User: The target is bacterial sporulation initiation phosphotransferase F: MRVLIVDDDEQIRALLQEVMEWAGFNVAVAENGRVAMRLQEQRPADLVITDLIMPEQEGLETITSLKRIYKDIKIIAISGGGRIGPEAYLPAALELGADRIFSKPFDVQEIVDAVKALLEMP

The starting minibinder is: MREAFERMRRMPPAEARVAAEELIEELEGRELSEEELEEFQREIFRFYNERAGDPIITQIFVMLMRALMRLEREYRARLQ

In silico complex, binder last:
């Protein structure tokens, strides 16, 4: 099972990569939606974890594009408070097709459990 | 190891990083049991979940996870 992590924060990318690799997944990382879409085209992931807090709408646009192109893809959206707060972005992510949403700071085990549940693993 | 994490939890982030490095060195000098590895993993996740918000805490988490994975590989090597 392959997981793609999209976050412009290098440290959060590293954290999620180590956790997902520890959990037994093959992991690719991207710093933005453009890189994410390119990587997905080259080697499709089964699940995408994407941050929504970027200067622009790349996170929400990435969800829309992934769900339009990859019908069965699973998407976890994560949002930190930002200037507006996660309350503004997370409902939009769900409406656009995210399968689960989390706010930062997140519980690491809950992320792992959500990935396993969405990919129907024990 | 729980005591080390409890001390780290009360430290400023920079001091917690030093303590984490010392803990890793200590653990890598030992042959941990499966139960000790599972406790290490749980304590790492708990530490991050309780202290998230500072970039240094994220760095500590990554460092500890890398150590955990090294120790798990060593444990598996001892089995076969």
């Amino acid at each position: 099972m392959r997981v793609l992590i999209v976050d412009d924060d290098e440290q959060i990318r590293a954290l999620l990569q180590e956790v997902m690799e520890w959990a037994g997944f093959n992991v690719a990382v991207a710093e933005n939606g453009r890189v994410a879409m390119r990587l997905q085209e080259q080697r499709p992931a089964d699940l995408v974890i994407t941050d929504l807090i970027m200067p622009e709408q790349e996170g929400l646009e990435t969800i829309t594009s992934l769900k339009r192109i990859y019908k069965d893809i699973k998407i976890i959206a994560i949002s930190g408070g930002g200037r507006i707060g996660p309350e503004a972005y997370l409902p939009a992510a769900l409406e656009l097709g995210a399968d689960r949403i989390f706010s930062k700071p997140f519980d690491v085990q809950e992320i792992v459990d959500a990935v396993k549940a969405l990919l129907e693993m024990p | 190891m729980r005591e080390a994490f409890e001390r780290m939890r009360r430290m400023p982030p920079a001091e917690a990083r030093v303590a984490a490095e010392e803990l890793i060195e200590e653990l890598e000098g030992r042959e941990l049991s499966e139960e000790e590895l599972e406790e290490f993993q749980r304590e790492i996740f708990r530490f991050y979940n309780e202290r998230a918000g500072d970039p240094i805490i994220t760095q500590i988490f990554v460092m500890l996870m890398r150590a955990l994975m090294r120790l798990e590989r060593e444990y598996r090597a001892r089995l076969q």

Advisor: Every structure and outcome here is a computed prediction, not a measurement.

User: The first round is M65H, where binder Met65 rests against target Trp22. How does it stack up against the start?

Advisor: Far behind in predicted binding, with no reliable placement on the target. Histidine probably cannot reproduce methionine's flexible, nonpolar fit against the tryptophan.

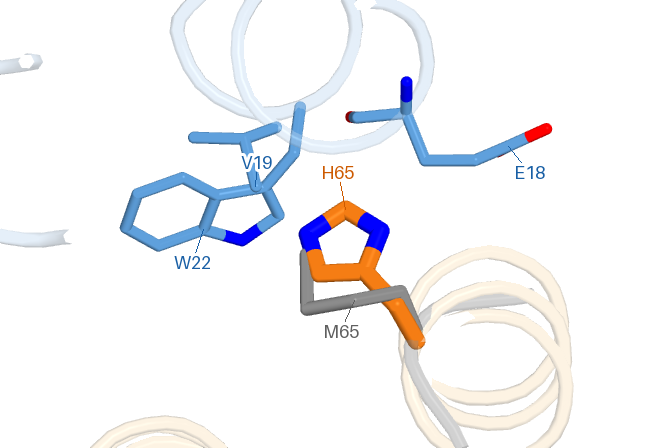
M65H laid onto the earlier pose, with the old side chain gray, the new one orange, and target Glu18, Val19 and Trp22 blue. In every panel, a dashed line is a polar contact in that particular model; the discussion ignores those that don't recur across predictions.

User: Binder Gly29, in helix 2, has no consistent target contact. How would you describe the impact of G29R?

Advisor: Negligible, by prediction. Arginine finds no lasting partner either, probably being too far away, so the starting design stays.

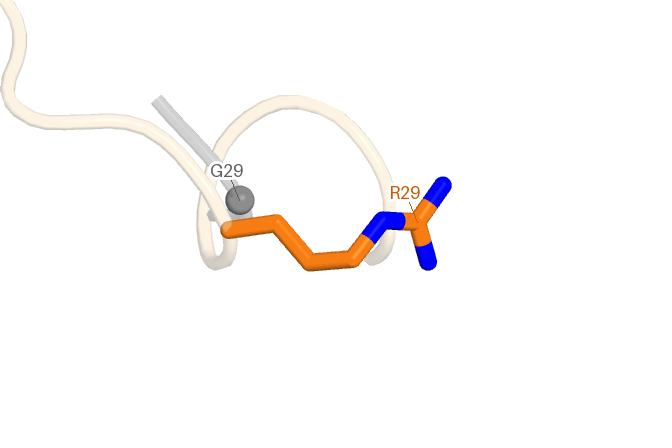
G29R, with no target residue close enough to draw.

User: Binder Asn49 touches target Asp107, hydrogen-bonding to it and to the Val108 backbone. N49L: good idea or bad?

Advisor: Bad; predicted binding drops sharply. The binder's position becomes uncertain, plausibly because leucine's side chain can make neither hydrogen bond.

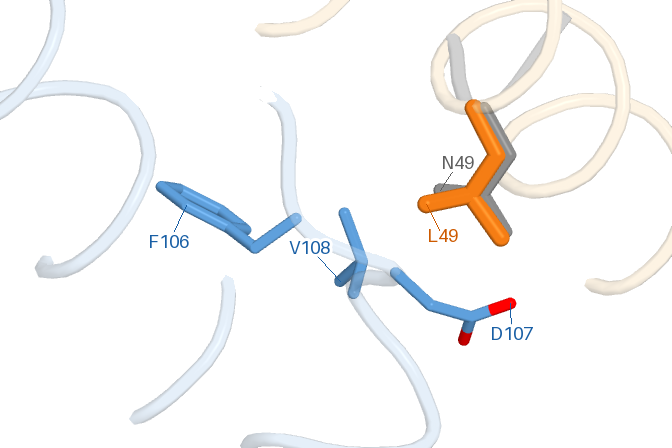
N49L laid onto the earlier pose, beside target Phe106, Asp107 and Val108.

User: Binder Gln41, in helix 3, leans on target Trp22. How does Q41R compare with the best design so far?

Advisor: Ahead in the prediction, so it carries forward. Arginine keeps the tryptophan contact and adds a hydrogen bond to target Gln109, likely thanks to its longer reach.

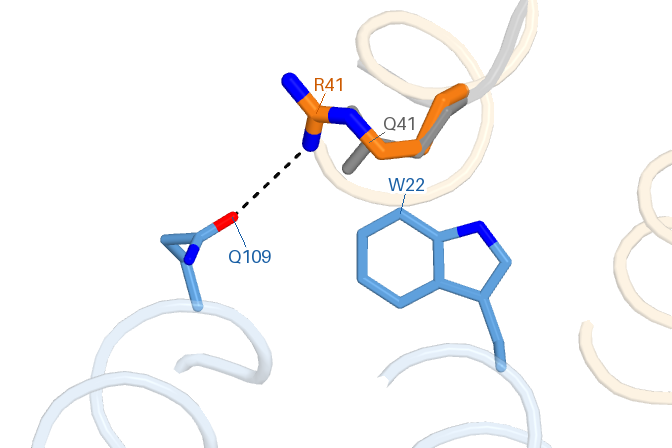
Q41R with target Trp22 and Gln109.

User: Binder Leu68, in helix 4, also touches target Trp22. What is the impact of L68V?

Advisor: Negative, as modelled, and the docking becomes unreliable. Valine may be too short to reach the ring.

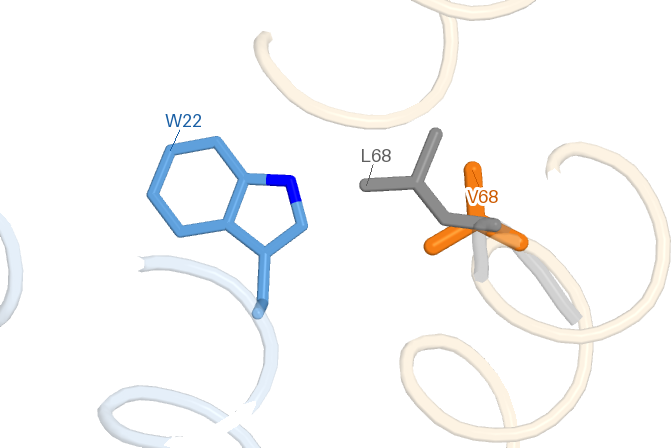
L68V beside target Trp22.

User: Binder Gln59 lies against target Gln11. Is Q59E a good idea?

Advisor: No, expected binding drops. Glutamate only grazes Gln11, although the backbone of binder Pro55 gains a hydrogen bond to that residue. The lost packing or added charge may outweigh this bond.

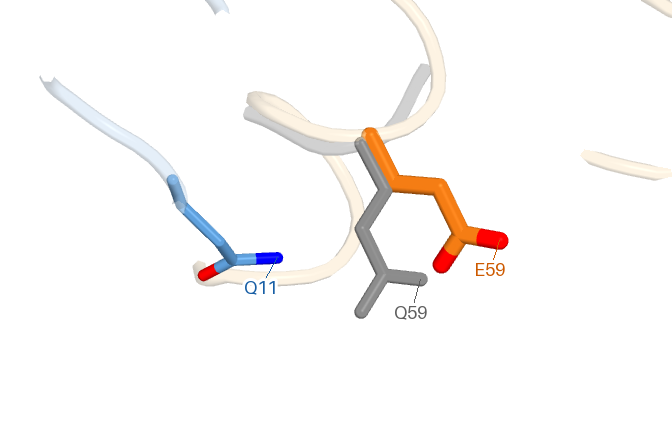
Q59E beside target Gln11.

User: Back to binder Leu68, against target Trp22. How does L68I stack up?

Advisor: Far behind in computed binding, with no dependable placement. Isoleucine, like valine, branches next to the backbone, which may suit both the helix and this contact less well than leucine's shape.

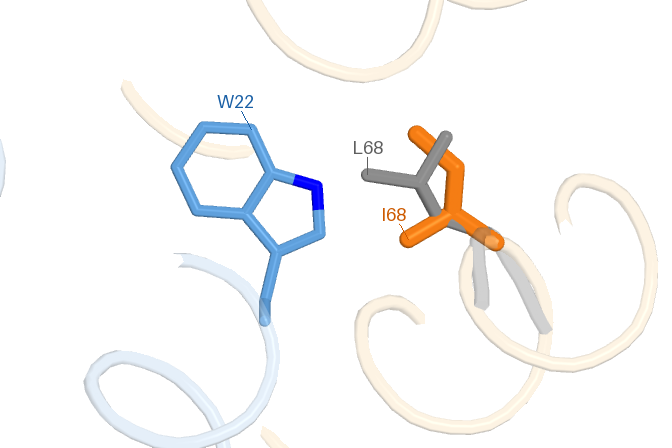
L68I beside target Trp22.

User: Binder Phe61 contacts target Leu15, Val19 and Val108. How would you describe the effect of F61A?

Advisor: Strongly positive in the prediction, and it joins Q41R. Alanine only brushes Leu15, but binder Phe45, Tyr48 and Thr58 now reach target Val19, Phe106 and Ile12, respectively. The bulky ring may have kept its neighbours from settling onto this hydrophobic surface.

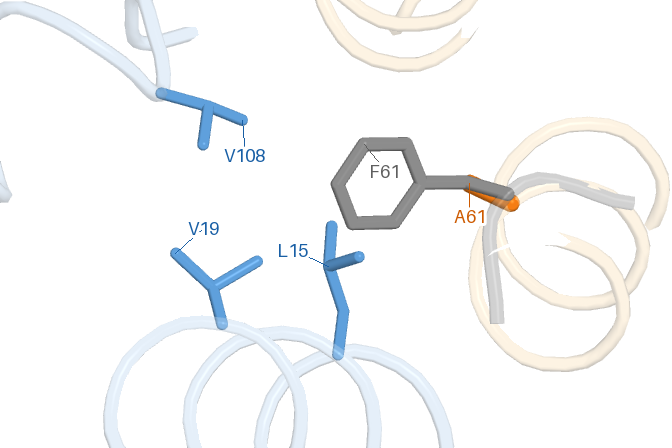
F61A with target Leu15, Val19 and Val108.

User: Binder Val62 now sits against target Ala14 and Leu15. V62Y: good idea or bad?

Advisor: Bad; modelled binding falls steeply. Tyrosine keeps both contacts and adds target Glu18, while binder Ala61 settles against Leu15. These contacts don't explain the loss.

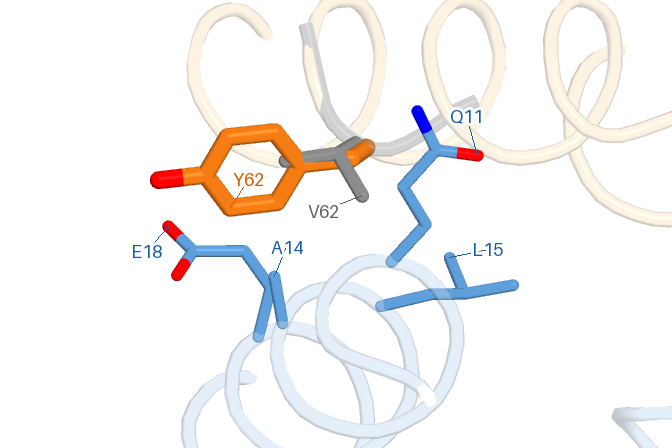
V62Y with target Gln11, Ala14, Leu15 and Glu18.

User: Binder Arg66 lies against target Glu18 and forms a salt bridge with it. Where does R66Q stand against the best design so far?

Advisor: Far behind, by prediction. Glutamine still touches Glu18 and hydrogen-bonds to it, but a neutral amide probably cannot replace the charge pairing.

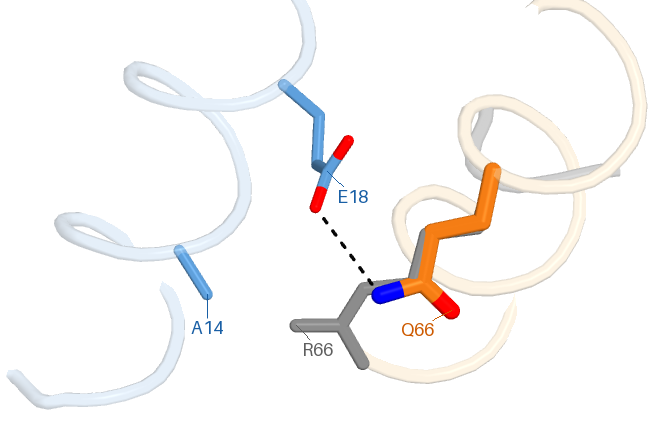
R66Q with target Ala14 and Glu18.

User: Binder Phe45 touches target Val19, Trp22, Val108 and Gln109. What impact does F45A have?

Advisor: A strongly negative one on predicted binding. No trustworthy arrangement emerges, likely because removing this ring hollows out the hydrophobic centre of the interface.

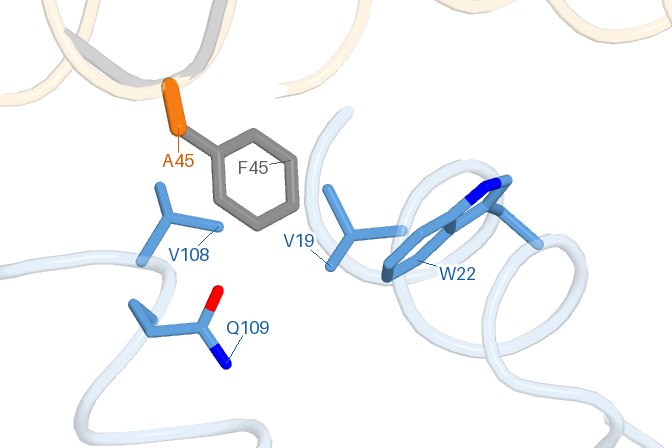
F45A laid onto the earlier pose, with target Val19, Trp22, Val108 and Gln109.

User: Binder Arg41 rests on target Trp22 and hydrogen-bonds to Gln109. Is R41L a good idea?

Advisor: No, computed binding drops sharply, and the placement becomes uncertain. Leucine lacks the polar tip of both arginine and glutamine, which suggests that nonpolar contact alone is insufficient here.

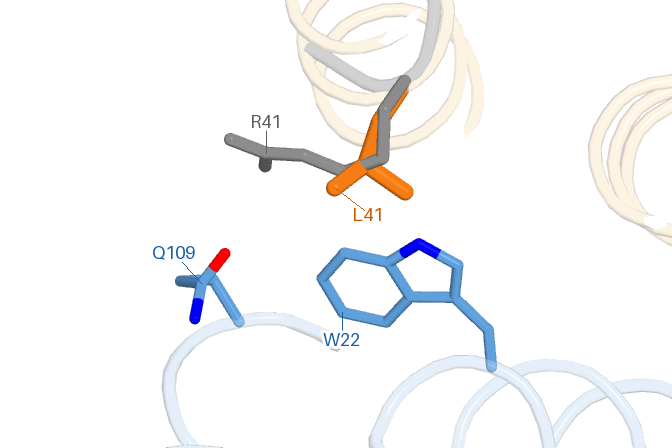
R41L with target Trp22 and Gln109.

User: Binder Met69 touches target Glu21 and Trp22. How does M69R compare with the best design so far?

Advisor: Ahead in predicted binding, so it is kept. Arginine retains both contacts and adds salt bridges to target Glu18 and Glu21. Its positive charge appears to suit this acidic patch.

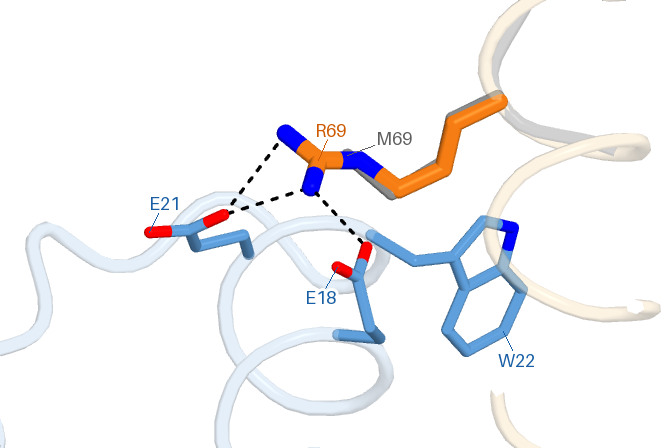
M69R with target Glu18, Glu21 and Trp22.

User: And the impact of R69A, replacing that arginine against target Glu18, Glu21 and Trp22?

Advisor: Negligible, as modelled, so Arg69 stays. Alanine makes no lasting target contact, and binder Glu72 loses its hydrogen bond to Trp22. The contacts don't explain the tie; perhaps the previous gain owes more to removing methionine than to adding salt bridges.

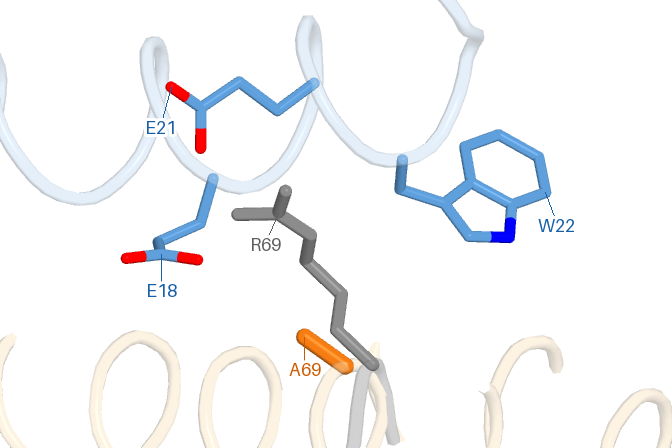
R69A with target Glu18, Glu21 and Trp22.

User: Binder Asn49 still hydrogen-bonds to target Asp107 and the Val108 backbone. N49T: good idea or bad?

Advisor: Neither, really. Predicted binding holds steady, and Asn49 stays. Threonine touches Asp107 without either bond, while binder Ala61 gains packing against target Leu15. The bonds thus seem dispensable in this design, and leucine's earlier trouble may reflect its bulk or lack of polarity.

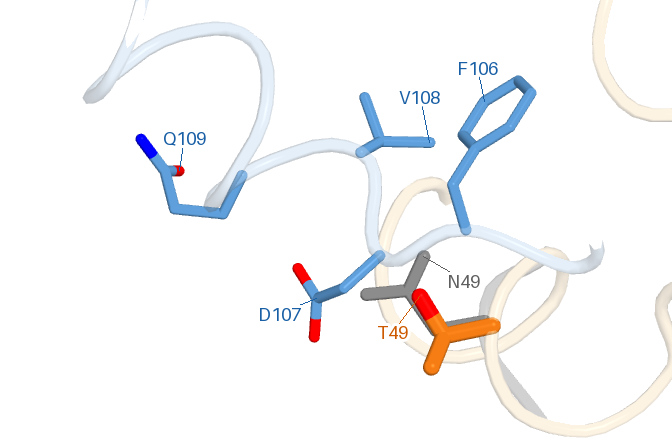
N49T with target Phe106, Asp107, Val108 and Gln109.

User: Back to binder Arg66 and its salt bridge with target Glu18. How does R66H stack up?

Advisor: Behind, in the prediction. Histidine makes only a hydrogen bond to Glu18. It is mostly uncharged at neutral pH, so, as with glutamine, the missing charge is the likely cost.

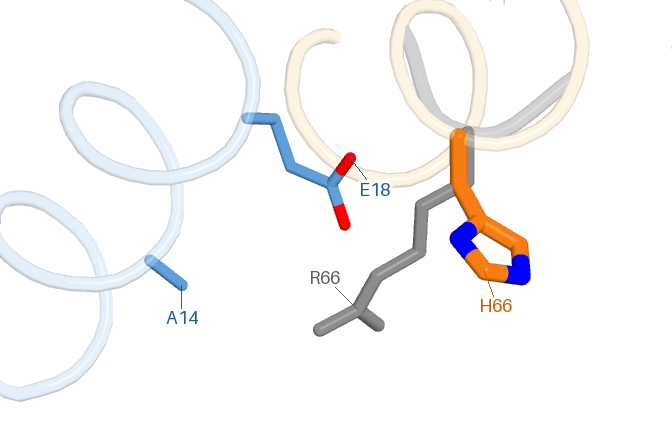
R66H with target Ala14 and Glu18.

User: Binder Ala61 just grazes target Leu15. How would you describe the impact of A61K?

Advisor: Strongly negative for expected binding, with no convincing fit to the target. Lysine probably forces bulk and charge into a tight, nonpolar space.

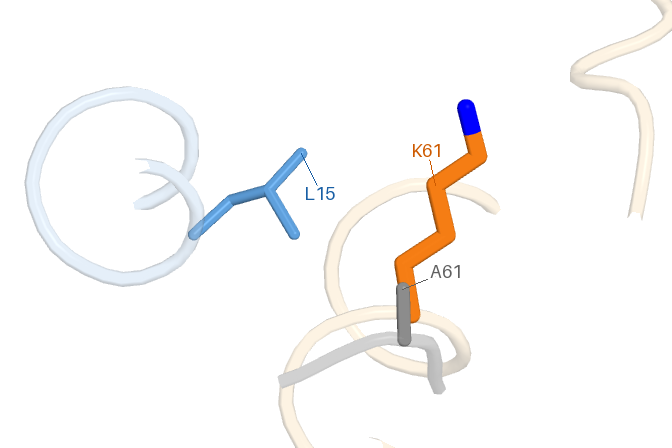
A61K beside target Leu15.

User: Which design is best overall?

Advisor: The one carrying Q41R, F61A and M69R, which has a confidently modelled interface and is predicted to bind far better than the start: MREAFERMRRMPPAEARVAAEELIEELEGRELSEEELEEFRREIFRFYNERAGDPIITQIAVMLMRALRRLEREYRARLQ

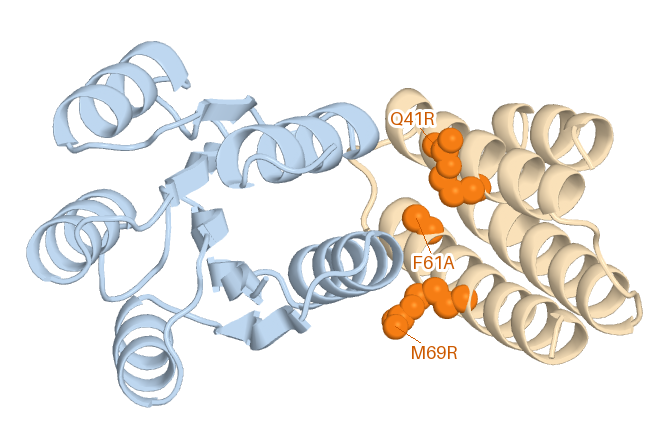
The final complex, with the target pale blue, the binder pale orange, and side chains that differ from the start as orange spheres.

User: What does this target want from a binder?

Advisor: The predictions favor close packing of binder helices 3 and 4 over target Leu15, Val19, Trp22 and Val108. On the binder, that means an aromatic ring at 45, flexible methionine at 65, leucine at 68, compact valine at 62 and a small residue at 61, which seems to let its neighbours close in.

Around that core, they favor arginine at binder position 41, reaching target Gln109, and positive charge at 66, facing target Glu18. Binder position 49 suits a small polar residue beside target Asp107, while 69 does about equally well with arginine or alanine.

They disfavor bulk at binder positions 61 and 62, valine or isoleucine at 68, leucine at 41 or 49, histidine at 65, glutamate at 59, and removing either the ring at 45 or the charge at 66.